# Design review: a minibinder for a Vibrio helix-turn-helix protein

A tryptophan on a strand is the landmark of this site on the helix-turn-helix type 11 domain-containing protein from Vibrio. The site also takes in polar loops and a helical patch, and the 91-residue minibinder meets it with helices 2 and 4. All structures and binding outcomes here are computed, and none comes from an assay.

Target sequence: MQNKTRSGIANYKRLYLLSLIDSGVNTVPLLEAKTGMGRRTIQALIKSLVDLDVELNRVGSDRTGWYEITSWGFISKEYIQINLQHIKGVL

Starting binder: SELERAYREAARAFALAVAAHIRGDEDAVLRYLGRGWQILGRVVEEHPDDEEARQRVLEIHREAERRFEEREGPDGLATRLVRDFREAVAQ

Predicted complex (target, then binder):
Amino acid sequence: MQNKTRSGIANYKRLYLLSLIDSGVNTVPLLEAKTGMGRRTIQALIKSLVDLDVELNRVGSDRTGWYEITSWGFISKEYIQINLQHIKGVL
Amino acid sequence: SELERAYREAARAFALAVAAHIRGDEDAVLRYLGRGWQILGRVVEEHPDDEEARQRVLEIHREAERRFEEREGPDGLATRLVRDFREAVAQ
Repeated sequence: MQNKTRSGIANYKRLYLLSLIDSGVNTVPLLEAKTGMGRRTIQALIKSLVDLDVELNRVGSDRTGWYEITSWGFISKEYIQINLQHIKGVL
Repeated sequence: SELERAYREAARAFALAVAAHIRGDEDAVLRYLGRGWQILGRVVEEHPDDEEARQRVLEIHREAERRFEEREGPDGLATRLVRDFREAVAQ
């Protein structure tokens, strides 16, 4: 059984952001619009994805640059796709 | 050409975003805006010295911005997002 901790919630936020970026919601302003999270929170979560060996390519300015996932690292894209409703439900 | 294909695909993505807006599908609007931006952002990134390409990209964003402004006004979310993209290209 898994308990919700602050660290665990952050992991589900990371998974959700990855699903959004993969679907085309790929700039900080677009992510803000979709999630309601602030710019600082989104950027911190994206930066932390390196801890999961996730690699993103960032192009353009800090404000409007877009992200492309170049490596999923330890993350299963299939797991996110199948379990998206669960991931969203935890948040 | 490759560039003309990119321009057509980005314009189509923005047209799909407008269509999504008309049907009230806010998530689809964000996904199509992201797709259009990624296509055009890549053109600017891969052709940094091509002023004609830069102007073509700006024109496509201006048209999309105009179409959203017609439907939601200058302060609407999609209008502001497209304007931000255009301004990032124009610097």

Each round edits the parent, meaning the best design so far.

## The helical patch

Round 1 makes p.Leu77Phe on helix 4, where the leucine rests against target Ala33. Adding this edit should make binding much weaker. The variant has no reliable placement on the target, perhaps because a rigid ring fits poorly here.

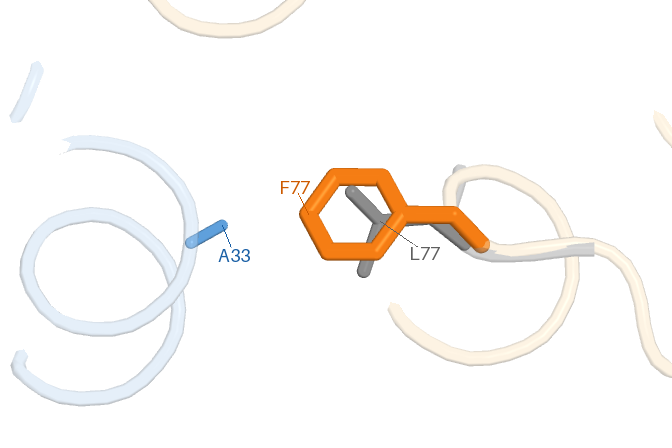
The p.Leu77Phe variant is laid onto the parent's pose near target Ala33, with the old side chain gray, the new one orange and target residues blue. In every panel, a dashed line is a polar contact in that particular model; the text follows the consensus of the predictions, so the two can differ.

Round 2, p.Leu33Ala, shortens a helix 2 side chain that touches target Leu30. Compared with the parent, the variant shows a large loss of predicted affinity. Its pose is uncertain, and alanine is probably too short to maintain the hydrophobic contact.

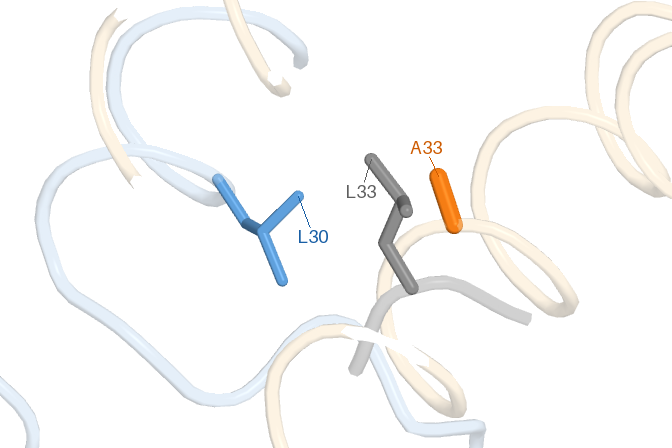
The edit p.Leu33Ala is shown with target Leu30.

## Along helix 2

In round 3, p.Gly41Glu replaces a glycine that only grazes target Trp66. The edit leaves a weaker predicted binder. No clear bound arrangement emerges, which suggests there is little room for a side chain.

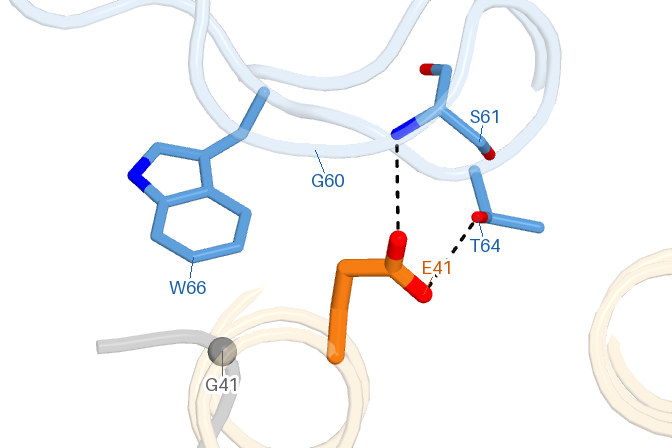
Target Gly60, Ser61, Thr64 and Trp66 are drawn with p.Gly41Glu.

Round 4 is p.Arg31His + p.Arg42Tyr. Binder Arg31 touches target Ser23, while binder Arg42 lies against target Trp66 and forms a salt bridge with target Glu68. If the binder acquires both edits, the complex is expected to be less stable. The new contacts cannot be assigned. Tyrosine cannot keep the salt bridge, though either edit could be responsible.

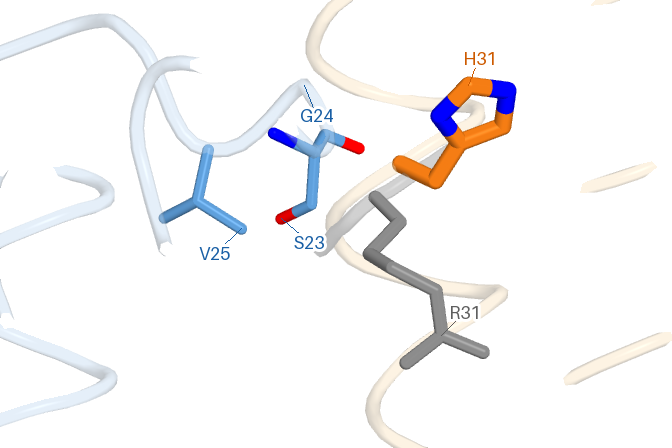
The edit p.Arg31His appears with target Ser23, Gly24 and Val25.

Round 5 tries p.Leu30Trp, where the binder's leucine nestles against target Leu30, Ala33 and Lys34. As far as predicted binding goes, the edit is detrimental. The variant finds no dependable pose, possibly because the indole is too large for this patch.

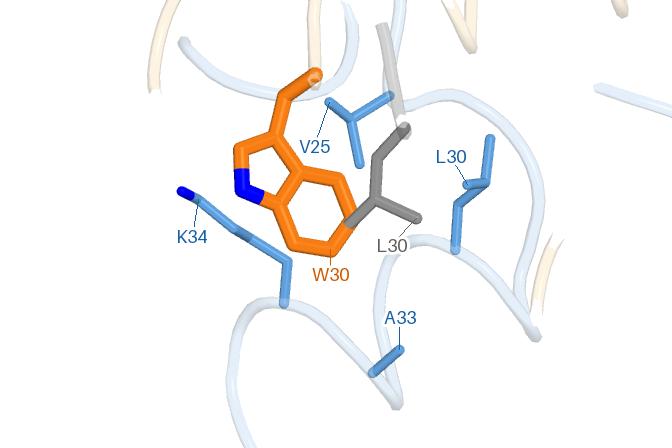
Target Val25, Leu30, Ala33 and Lys34 accompany p.Leu30Trp.

## Helix 4

Round 6 makes p.Leu77Gln at the leucine that meets target Ala33. Adding it should tighten binding, and the variant becomes the parent. Glutamine keeps the same contact, so contacts alone do not explain the gain. A flexible, polar side chain may suit this position better than leucine or phenylalanine.

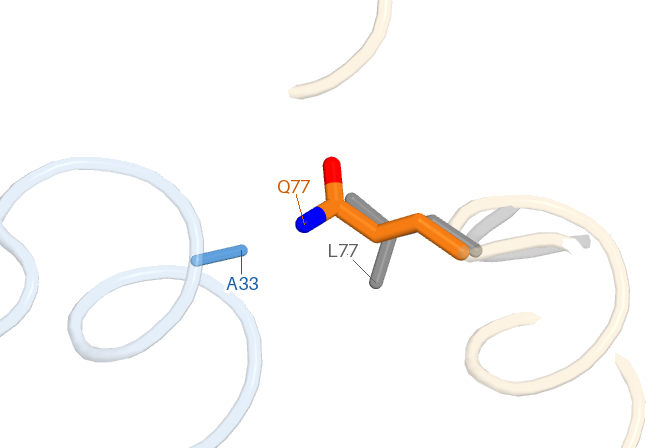
The edit p.Leu77Gln is shown with target Ala33.

Round 7, p.Phe85Met, replaces a ring that lies on target Thr27 and Leu30. Against the parent, the variant shows essentially no change in predicted affinity, and it is not kept. Methionine retains only the contact with target Leu30, while the backbone of binder Gly34 gains a hydrogen bond to target Asn26. These changes may offset each other.

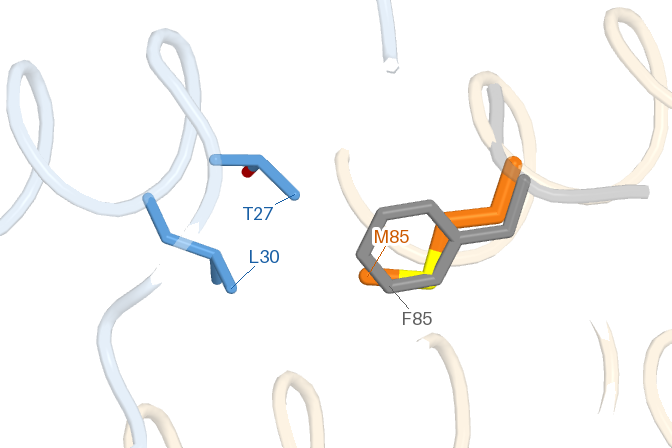
Target Thr27 and Leu30 are drawn with p.Phe85Met.

## The strands and neighboring loops

Round 8 puts p.Gly41Met at the glycine that brushes target Trp66. This leaves a much weaker predicted binder, with no trustworthy pose. Both a charged and a nonpolar replacement do harm, so crowding is the likelier cause.

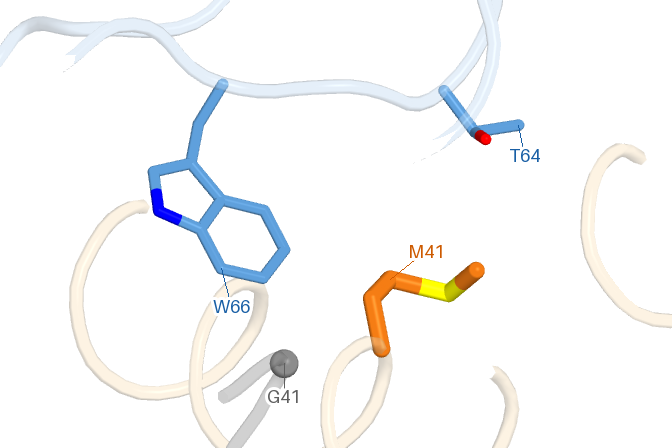
The edit p.Gly41Met appears with target Thr64 and Trp66.

Round 9 is p.Gln38Arg. This helix 2 glutamine hydrogen-bonds to target Asn26 and Glu68 and leans on target Trp66. With the edit, the complex is expected to be far less stable. Arginine still touches the tryptophan, and binder Ala88 gains contact with target Arg63, but the glutamine's hydrogen bonds vanish. Its amide can both donate and accept, and a longer, positively charged donor apparently cannot stand in for it, even near a glutamate.

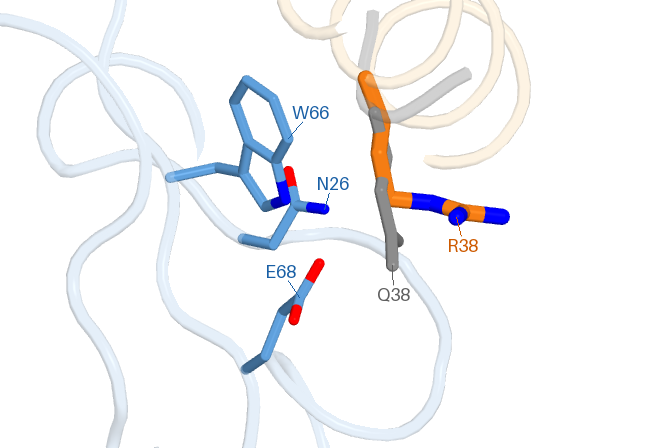
Target Asn26, Trp66 and Glu68 accompany p.Gln38Arg.

Round 10 combines p.Gln77Ala + p.Phe85Trp on helix 4. The glutamine touches target Ala33, and the phenylalanine touches target Thr27 and Leu30. For modelled binding, the pair is strongly detrimental, and the pose is unresolved. Lost contact at binder position 77 and excess bulk at 85 are both plausible causes.

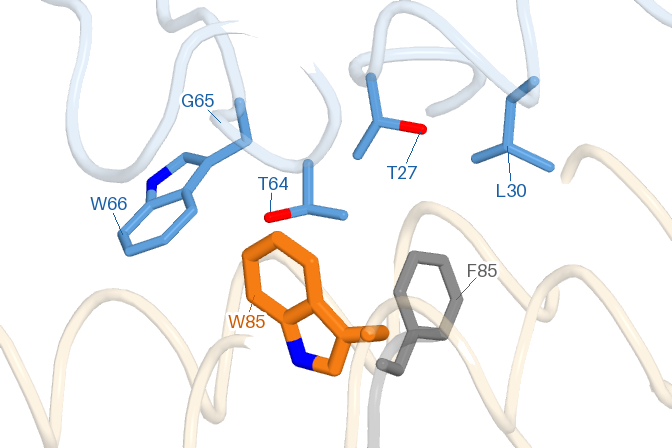
The edit p.Phe85Trp is shown with target Thr27, Leu30, Thr64, Gly65 and Trp66.

Round 11 makes p.Glu45Leu on helix 2, where the glutamate sits against target Val59. Adding this edit should make binding tighter, and it joins p.Leu77Gln in the parent. Leucine contacts target Trp66 instead, and its nonpolar surface probably suits the indole ring.

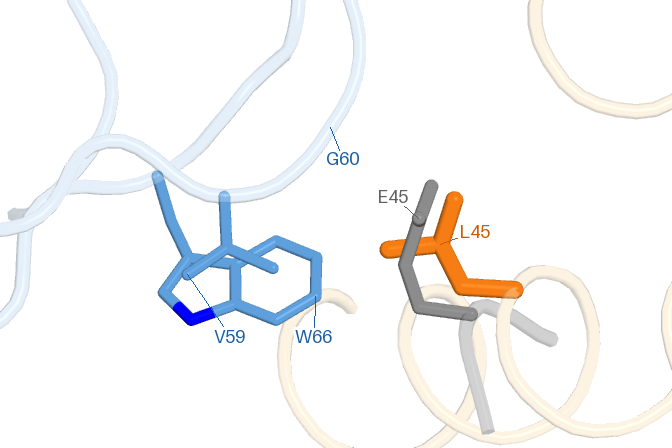
Target Val59, Gly60 and Trp66 are drawn with p.Glu45Leu.

## The contact face of helix 2

Round 12, p.Leu33Met, changes the binder leucine that touches target Leu30. Relative to the parent, predicted affinity is about the same, so leucine stays. Methionine preserves the contact, and binder Phe85 picks up target Thr64. Taken with the alanine result, this suggests that the position needs nonpolar reach more than an exact shape.

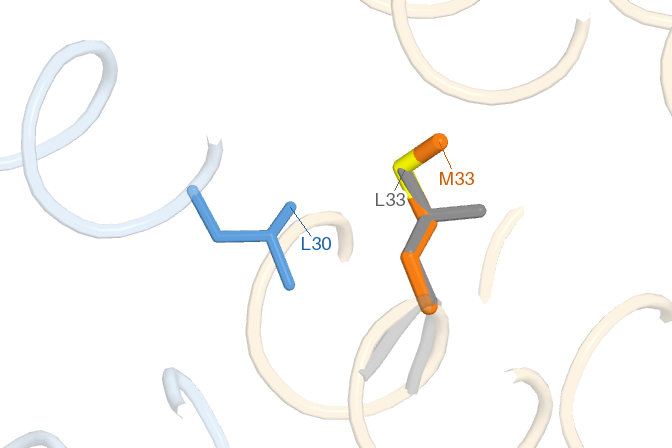
The edit p.Leu33Met appears with target Leu30.

In round 13, p.Gln38Leu removes the amide that bonds to target Asn26 and Glu68 alongside target Trp66. The result is a weaker predicted binder. Leucine stays against the tryptophan and binder Phe85 gains contact with target Thr27, but the hydrogen bonds are lost. Arginine loses them too, which points to those bonds as the value of glutamine.

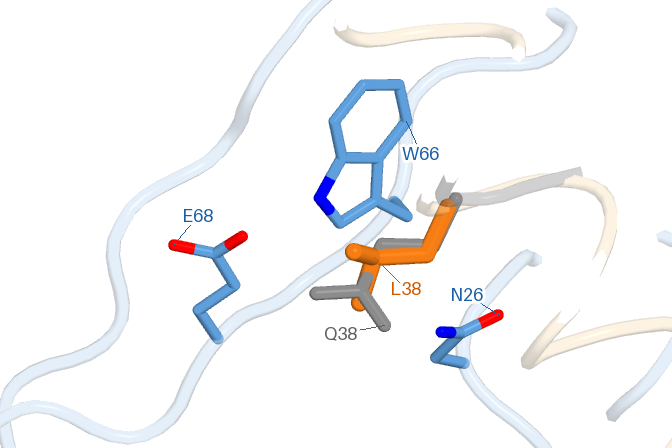
Target Asn26, Trp66 and Glu68 are drawn with p.Gln38Leu.

Round 14 is p.Arg42Ala, trimming the arginine that lies on target Trp66 and pairs with target Glu68. Once the binder carries it, the complex should be less stable. Alanine still touches the tryptophan, so the missing salt bridge is the likely cost.

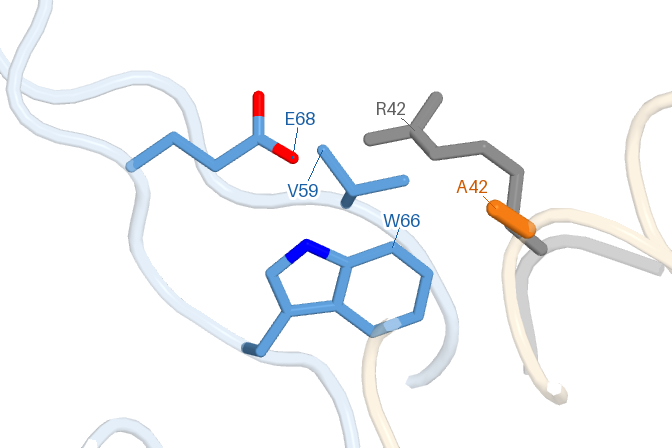
The edit p.Arg42Ala is shown with target Val59, Trp66 and Glu68.

Round 15 tries p.Leu45Phe at the leucine now resting on target Trp66. For predicted binding, the edit is detrimental. Phenylalanine contacts target Val59 instead, as the original glutamate does. Leucine's advantage over both may come from fitting against the tryptophan, beyond simply being hydrophobic.

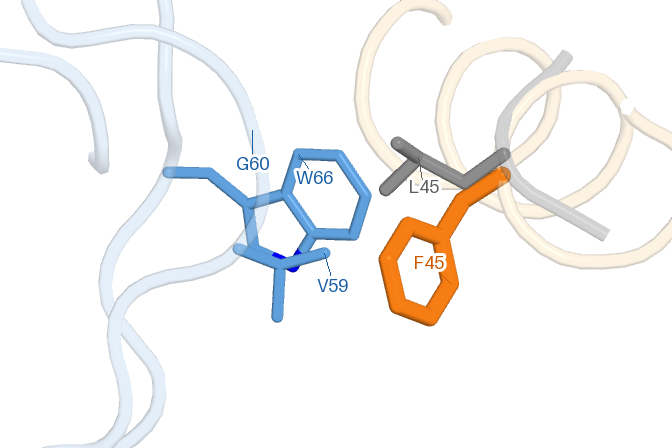
Target Val59, Gly60 and Trp66 accompany p.Leu45Phe.

## Around target Ser23 and the adjoining loop

Round 16 combines p.Arg31Ile + p.His61Leu. Binder Arg31 touches target Ser23, while binder His61, on helix 3, makes no lasting contact with the target. Adding the pair should make binding much tighter, and both edits are carried forward. Isoleucine keeps the serine contact, and the new leucine likewise has no consistent target partner. Binder Phe85 shifts from target Leu30 to Thr64. These contacts do not readily explain so large a gain. Isoleucine may fit better locally, or leucine may stabilize the binder's fold, but neither edit is tested alone.

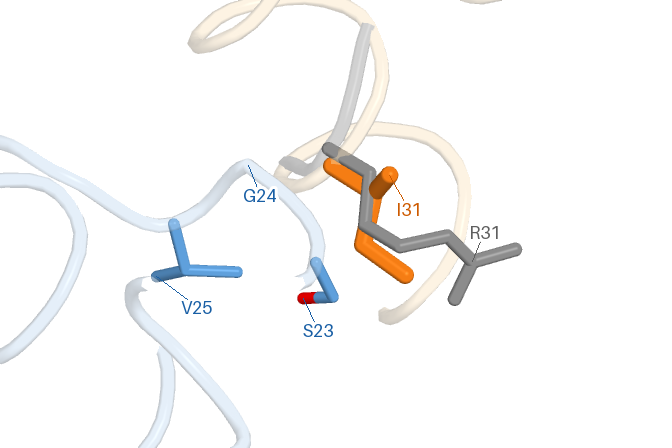
The edit p.Arg31Ile appears with target Ser23, Gly24 and Val25.

Round 17 is p.Ile31Thr + p.Gly34Thr. The isoleucine meets target Ser23, and the glycine's backbone hydrogen-bonds to target Asn26. Compared with the parent, the variant shows a large loss of computed affinity and cannot be placed with confidence. A branched side chain at binder position 34 may block close approach, although losing the isoleucine could also matter.

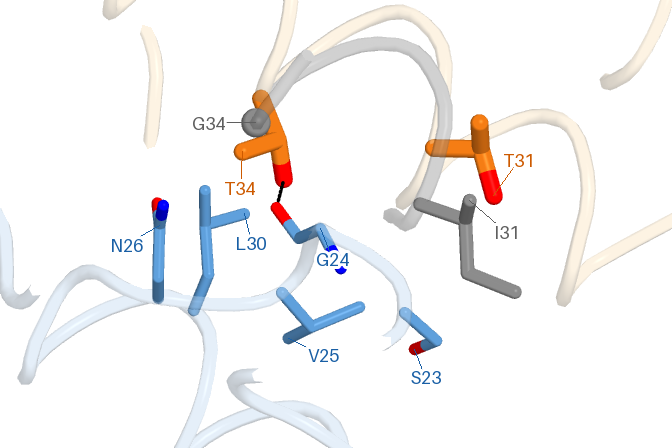
Target Ser23, Gly24, Val25, Asn26 and Leu30 are drawn with p.Ile31Thr + p.Gly34Thr.

Round 18 makes p.Leu30Ile + p.Arg42Lys. The binder's leucine touches target Leu30, Ala33 and Lys34, and its arginine engages target Trp66 and Glu68. The pair leaves a weaker predicted binder and is not kept. Isoleucine retains the leucine's contacts and adds target Val25, whereas lysine loses the salt bridge and only skims the tryptophan. Given the p.Arg42Ala result, lysine is the likelier cause, though it is not isolated here.

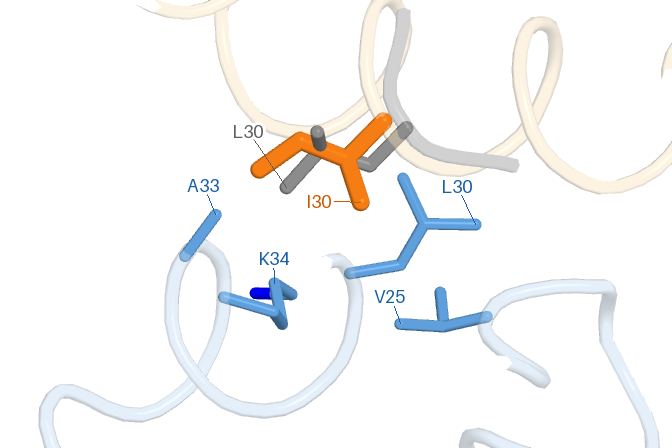
The edit p.Leu30Ile is shown with target Val25, Leu30, Ala33 and Lys34.

## The whole interface

The best design comes from round 16 and carries p.Arg31Ile + p.Glu45Leu + p.His61Leu + p.Leu77Gln. It is predicted to bind much better than the starting binder, with a confidently modelled interface.

Final binder: SELERAYREAARAFALAVAAHIRGDEDAVLIYLGRGWQILGRVVLEHPDDEEARQRVLEILREAERRFEEREGPDGQATRLVRDFREAVAQ

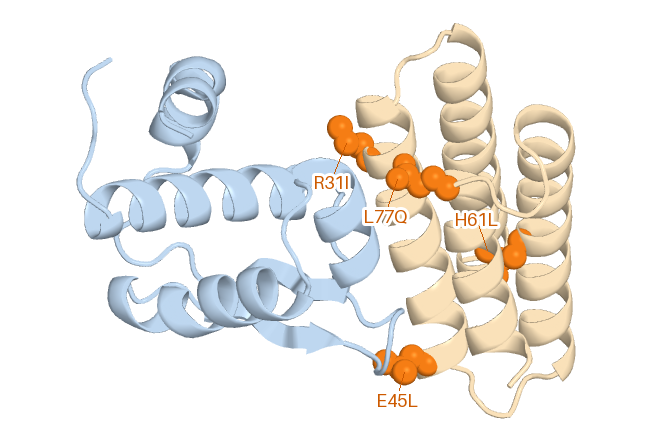
The final complex shows the target in pale blue and the binder in pale orange, with side chains that differ from the start as orange spheres.

The predictions favor a binder that surrounds target Trp66 with well-placed polar groups. Binder Gln38 supplies an amide for target Asn26 and Glu68, and binder Arg42 supplies the salt bridge to that glutamate, while both rest on the tryptophan. At the helical patch, they favor medium-sized nonpolar side chains: leucine at binder position 30, and leucine or methionine at 33.

Several contacts in the final model are never edited, so their importance is untested. Binder Asp27 and Asp84 form salt bridges with target Lys34 and Arg63, respectively, and binder Arg35 and Trp37 hydrogen-bond to the target backbone at Ser23 and Thr64. Binder Leu81 covers target Pro29 and Leu30, and binder Ala88 touches target Thr64.

Elsewhere on the binder, the predictions favor Ile31 and Leu61 as a pair, and accept phenylalanine or methionine at 85. They also favor Leu45 and Gln77, although neither is among the final model's contacts. Glycine is preferred at binder position 41 and, less certainly, at 34. The changes to avoid are aromatic rings at binder positions 30, 45 and 77, shortening to alanine at 33, and any edit that gives up the polar bonds at 38 or 42.